# Mutating a minibinder against a bacterial zinc ribbon family protein

Target, a zinc ribbon family protein (possibly one domain of it): MDLSLIQGTISGLKVAGDIAKGLLELKTLSEVQGKVIELQSAILSAQGNALSANADQSAMVEEIRALKEEIARVKAWDTQKQRYKLVQPWSAGVAYALIESMSNSEPPHLICTNCYEIGRKSILNPVEDSQKWVHYACPVCKAQIPTGYRGGVTPQYAAD

Starting binder: DADPRRELREARRQLRHVIRDIERHLRSDHDEDADIRELRRIVLQTLQQFIEFLIRLERSARRA

All structures and outcomes here come from computer prediction, and none has been measured.

## His25Val and Val43Phe

The first mutant, with valine in place of His25 and phenylalanine in place of Val43, is strongly disfavored by the calculation. The starting binder remains the template, the best design so far. Its His25, in helix 1, rests on target Leu24, and Val43, in helix 2, meets target Leu23 and Leu39. Phenylalanine may be too bulky there, but the mutant cannot be placed reliably.

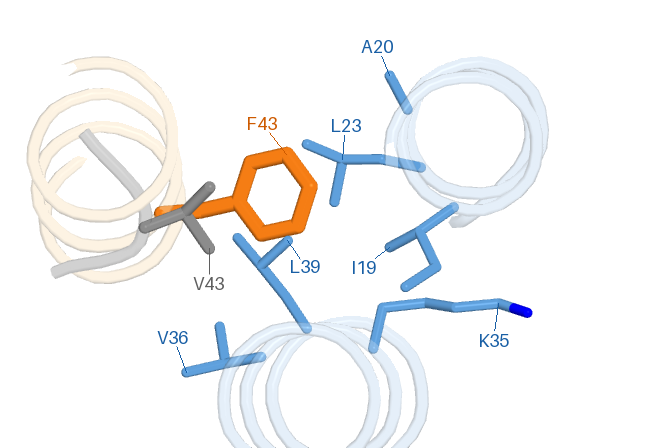
Phenylalanine (orange) in place of Val43 (gray), near target Leu23, Val36 and Leu39 (blue). Throughout, dashed lines are the polar contacts of just the one model drawn; the text goes by what most predictions agree on, which may be fewer bonds.

## Pro4Ile and Arg40Tyr

Isoleucine in place of Pro4 and tyrosine in place of Arg40 leave predicted binding about level, so the template stays. In helix 1, isoleucine keeps proline's contact with target Ile6 and adds Leu3. In helix 2, arginine hydrogen-bonds to the backbone of target Leu23 and Leu26; tyrosine keeps the Leu23 bond and lies against Leu23 and Leu24. Gains and losses may cancel.

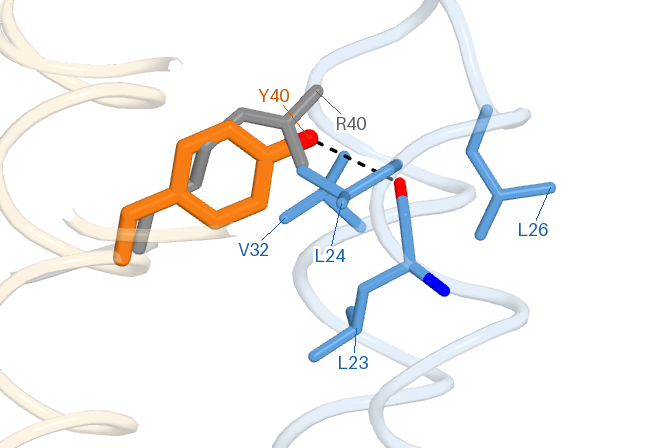
Tyrosine in place of Arg40, near target Leu23, Leu24 and Leu26.

## Arg12Glu, Val18Ile and Phe53His

Glutamate in place of Arg12, isoleucine in place of Val18 and histidine in place of Phe53 are together predicted to weaken binding greatly. In the template, Arg12 grazes target Leu13, Val18 meets Ala20 and Lys21, and Phe53 covers Gln47 and Leu51. With no trustworthy model of the mutant complex, the cause stays open.

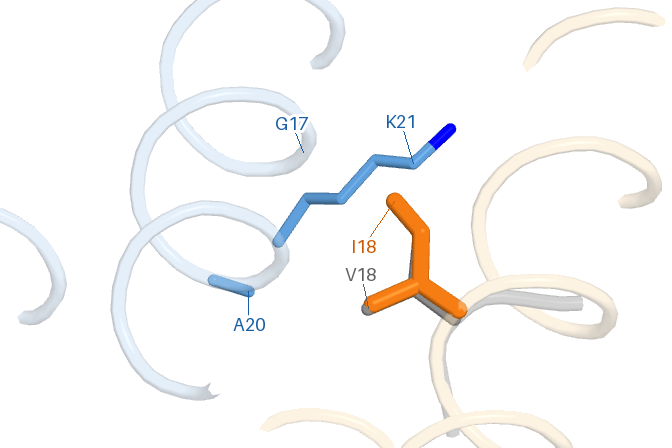
Isoleucine in place of Val18, near target Gly17, Ala20 and Lys21.

## Ala11Thr and Leu57Val

Threonine in place of Ala11, with valine in place of Leu57, is favored by the calculation and gives a new template. In helix 1, threonine keeps alanine's contact with target Leu13. In helix 2, the shorter valine retains target Ala50 and trades Asn54 for Leu5, a more hydrophobic partner. The binder also shifts, altering contacts elsewhere, so neither mutation can take the credit alone.

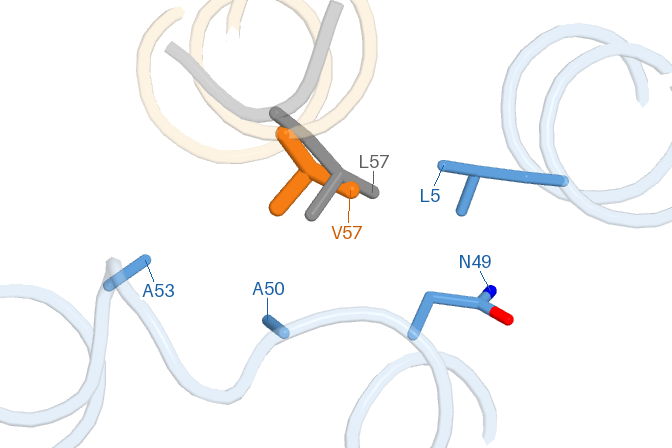
Valine in place of Leu57, near target Leu5 and Ala50, with the old binder laid onto the new pose.

## Pro4Ile and Arg16Glu

The calculation strongly disfavors isoleucine in place of Pro4 combined with glutamate in place of Arg16. The template's Pro4 touches target Leu3 and Ile6, while Arg16, also in helix 1, has no lasting partner on the target. The mutant's position is too uncertain to separate the proline's loss from the charge reversal.

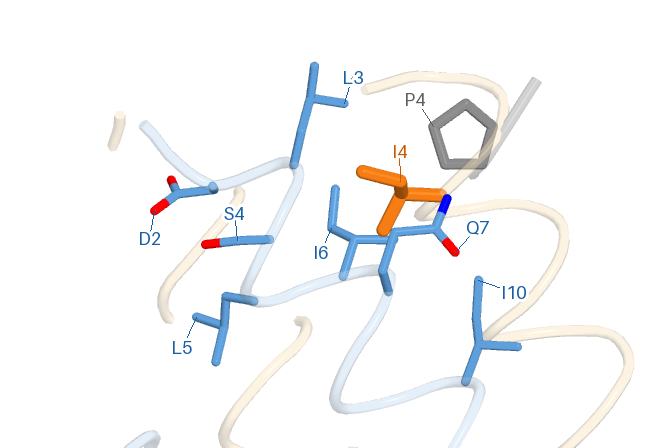
Isoleucine in place of Pro4, near target Leu3 and Ile6, with the mutant laid onto the template's pose.

## His17Asp, Arg40His and Thr46Asp

Aspartate in place of His17, histidine in place of Arg40 and aspartate in place of Thr46 are predicted to strengthen binding, and all enter the template. Position 17 makes no stable target contact either way. Arg40 now touches target Leu26 and sits near the like-charged Lys27; the largely neutral histidine lies against Leu23 and Leu24, plausibly easing repulsion. Asp46, in helix 2, trades threonine's contact with target Leu39 for a hydrogen bond to Gln40. The binder shifts again, and the contributions cannot be separated.

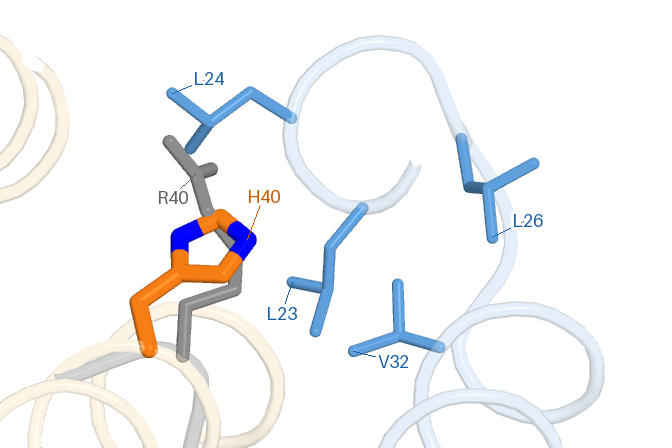
Histidine in place of Arg40, near target Leu23, Leu24 and Leu26.

## Thr11Val

Valine in place of Thr11 is disfavored by the calculation, so threonine stays. Both touch target Leu13 and Lys14, but valine has a methyl where threonine has a hydroxyl, which may suit the charged lysine less well. Despite gains elsewhere, binder Leu8 loses target Ile6 and Thr9, and binder Leu15 loses Leu13.

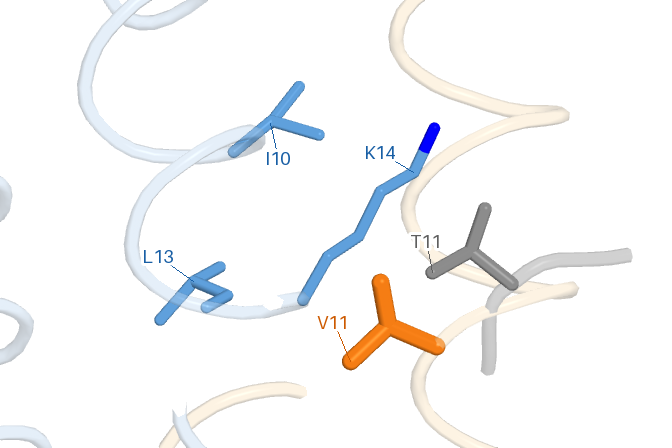
Valine in place of Thr11, near target Ile10, Leu13 and Lys14.

## Glu58Ile and Ala61Gln

Predicted binding weakens sharply with isoleucine in place of Glu58 and glutamine in place of Ala61, both late in helix 2. Glutamate's contact with target Met1 disappears. Alanine only brushes target Leu5, Asn54 and Gln57, whereas the longer glutamine settles against Leu5, and binder His40 loses target Leu23. These modest changes do not fully explain the drop. The template stands.

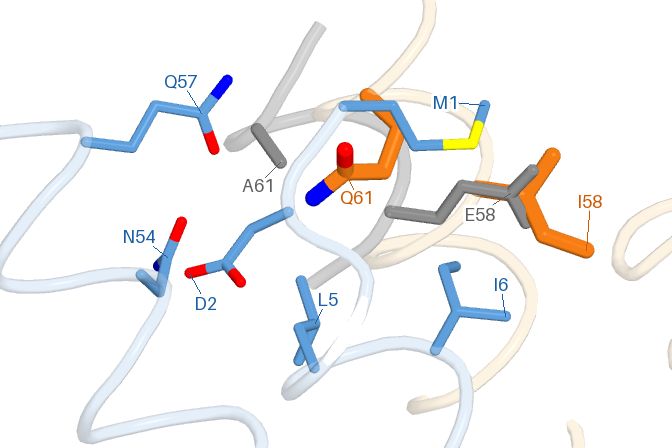
Glutamine in place of Ala61 and isoleucine in place of Glu58, near target Met1, Leu5, Asn54 and Gln57.

## Thr11Met

Methionine in place of Thr11 is predicted to weaken binding and is dropped. It still meets target Leu13 and Lys14, but binder Leu8 loses target Thr9, and binder Phe50 loses Gly12 and Ala16. Since the compact valine also does worse, size alone seems insufficient as an explanation; threonine's hydroxyl may matter.

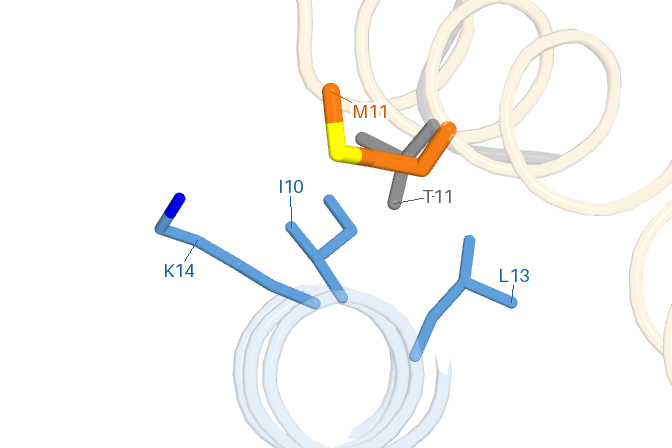
Methionine in place of Thr11, near target Ile10, Leu13 and Lys14.

## Leu15Phe, His25Arg and Val43Pro

Phenylalanine in place of Leu15, arginine in place of His25 and proline in place of Val43 are heavily disfavored by the calculation. In the template, Leu15 meets target Leu13, His25 meets Leu24, and Val43 nestles among Leu23, Val36 and Leu39. Proline lacks a backbone NH and could disrupt helix 2, but no dependable complex emerges to test that idea.

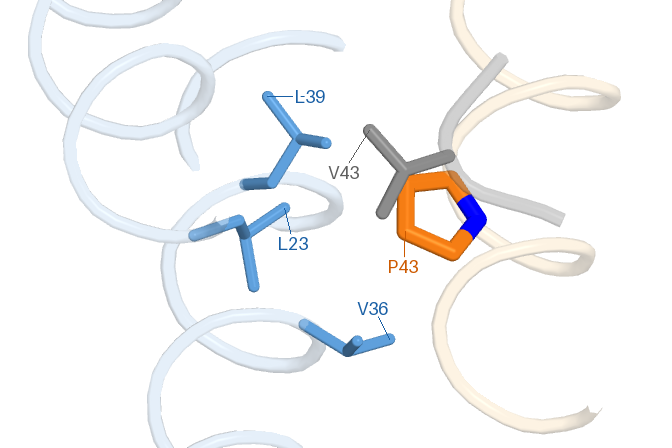
Proline in place of Val43, near target Leu23, Val36 and Leu39.

## Leu54Met

Methionine in place of Leu54 is predicted to strengthen binding, and this mutant becomes the template. Leucine, in helix 2, touches target Thr9 and Leu13; methionine keeps Thr9 and reaches Ala50 instead of Leu13. This mutation earns the credit alone, perhaps because a flexible, unbranched chain fits better between those small target residues.

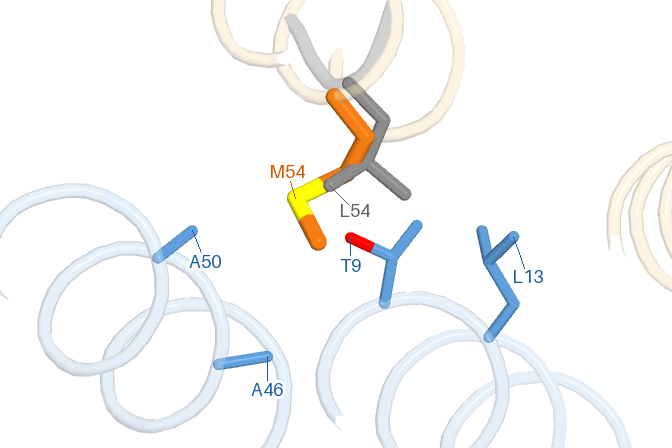
Methionine in place of Leu54, near target Thr9, Leu13 and Ala50.

## Pro4Ile

On its own, isoleucine in place of Pro4 is strongly disfavored by the calculation. Both residues touch target Leu3, but binder Leu8 loses target Ile6 and Thr9, and binder Leu47 loses Leu39, while Phe53 gains Ala50. Proline may help set the start of helix 1. Any such role seems to depend on context, since isoleucine is tolerated alongside Tyr40 in the starting binder.

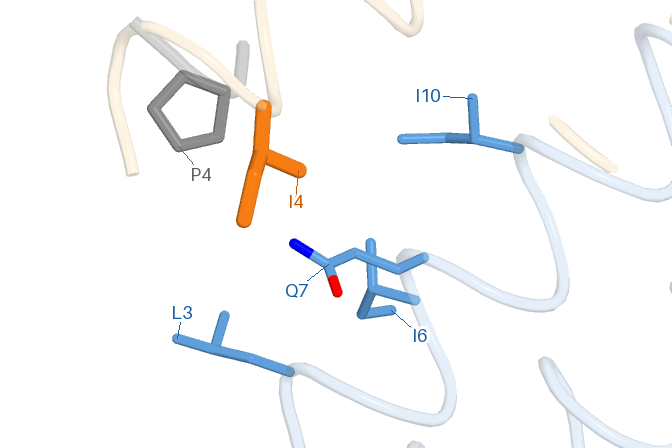
Isoleucine in place of Pro4, near target Leu3, Ile6 and Ile10.

## Ile42Gln

Glutamine in place of Ile42 makes little difference to predicted binding, and isoleucine stays. Either side chain, in helix 2, only skims target Gln40, which probably explains why polarity matters little here.

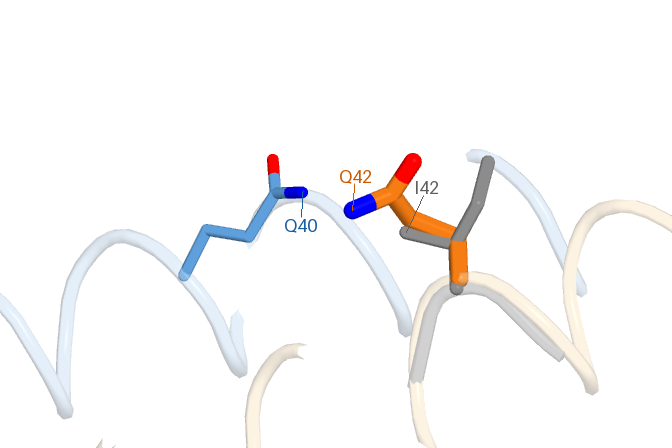
Glutamine in place of Ile42, near target Gln40.

## Ile36Lys and Phe50Asp

Lysine in place of Ile36 and aspartate in place of Phe50, both in helix 2, are predicted to weaken binding severely and are discarded. Lysine keeps target Leu29 and Val32, loses Thr28, and hydrogen-bonds to the backbone of Leu26 and Lys27. Phenylalanine spans target Gly12, Leu13, Ala16, Ile43, Ala46 and Gln47; aspartate manages only Ile43 and a hydrogen bond to Gln47. The new bonds probably cannot repay the lost nonpolar cover, though either mutation could contribute.

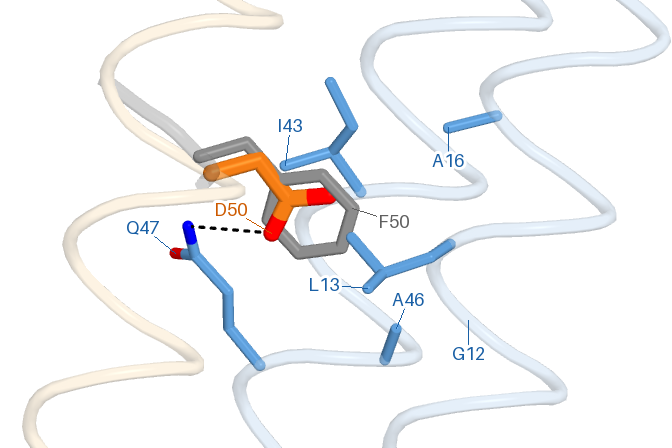
Aspartate in place of Phe50, near target Leu13, Ala16, Ile43 and Gln47.

## Ala64Gln

The calculation is indifferent to glutamine in place of Ala64, so the template is kept. This terminal loop residue still touches target Ser58 and now hydrogen-bonds to its backbone, while binder Arg62 gains target Met1. A bond at an exposed chain end competes with water and may be worth little.

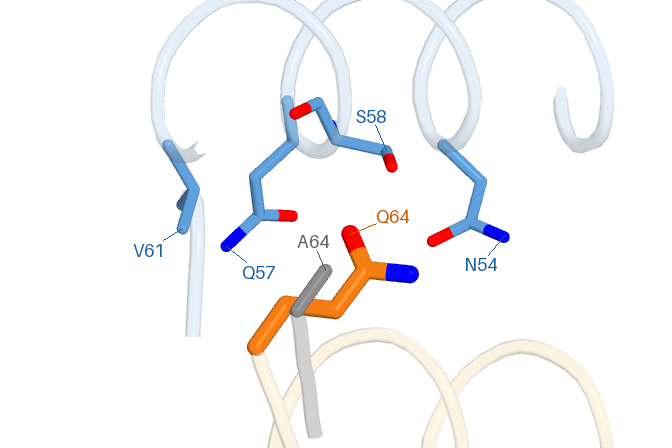
Glutamine in place of Ala64, near target Gln57, Ser58 and Val61.

## Ser60Ala

With alanine in place of Ser60, predicted binding is essentially unchanged, and serine stays. Both small residues, late in helix 2, make only glancing contact with target Asn54, so the hydroxyl appears dispensable.

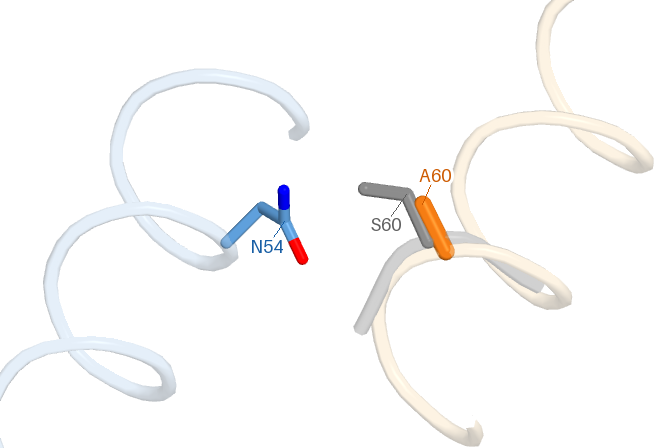
Alanine in place of Ser60, near target Asn54.

## Leu8Phe, Phe53Met and Ala61Pro

Phenylalanine in place of Leu8, methionine in place of Phe53 and proline in place of Ala61 are strongly disfavored by the calculation. Phe8 trades target Ile6 for Leu13, and Met53 trades Leu51 for Ala50. Proline loses alanine's backbone hydrogen bonds to target Asn54 and Gln57, while binder Met54, Val57 and Ala64 also lose contacts. Proline may distort the end of helix 2, though its effect is not isolated.

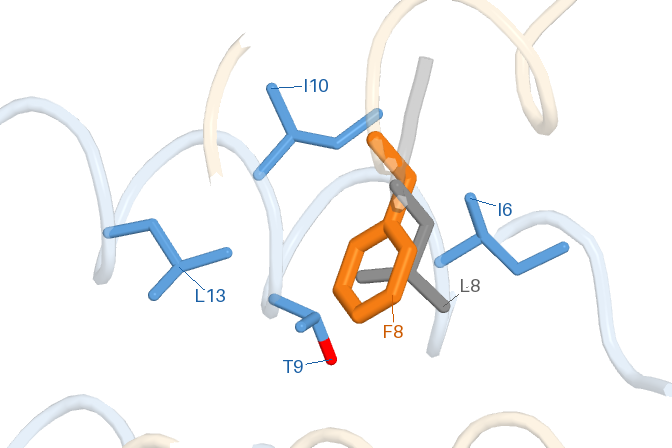
Phenylalanine in place of Leu8, near target Ile6, Thr9, Ile10 and Leu13.

## What the predictions favor

The best design carries Thr11, Asp17, His40, Asp46, Met54 and Val57. It has a confidently modelled interface and is predicted to bind far better than the starting binder.

Final binder: DADPRRELRETRRQLRDVIRDIERHLRSDHDEDADIRELHRIVLQDLQQFIEFMIRVERSARRA

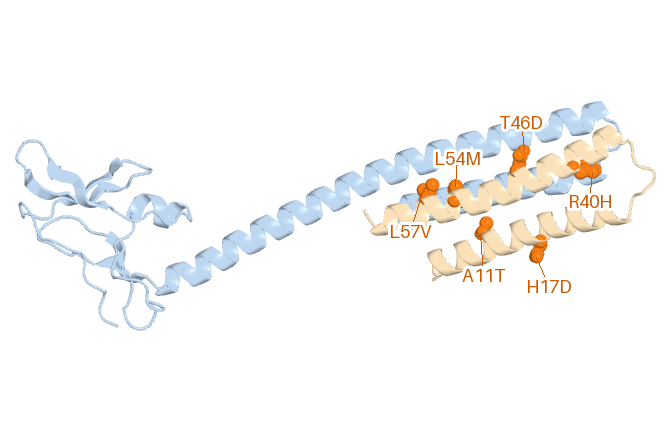
The final complex, with the target pale blue, the binder pale orange and side chains that differ from the start as orange spheres.

The predictions favor hydrophobic side chains along the target's helices. Binder Phe50 covers the broad patch around target Leu13 and Ile43, with Phe53 nearby on Gln47 and Leu51. Aliphatic binder residues line the rest: Leu8 against target Ile6 and Ile10, Val18 and Ile22 against Ala20 to Leu24, and Ile36, Leu39, Val43 and Leu47 against the stretch from Leu23 to Leu39.

Single mutations support proline at binder position 4 in this setting, a small polar threonine at 11 and a flexible methionine at 54. Support for compact Val57, for a largely neutral His40 near target Lys27, and for Asp46 bonding to target Gln40 comes only from combinations. Binder positions 42, 60 and 64 tolerate the substitutions tried.

The calculations argue against purely hydrophobic replacements for Thr11. With less certainty, because these come in groups, they also argue against charges at binder positions 36 and 50, prolines within helix 2, and larger side chains at 43 and 61.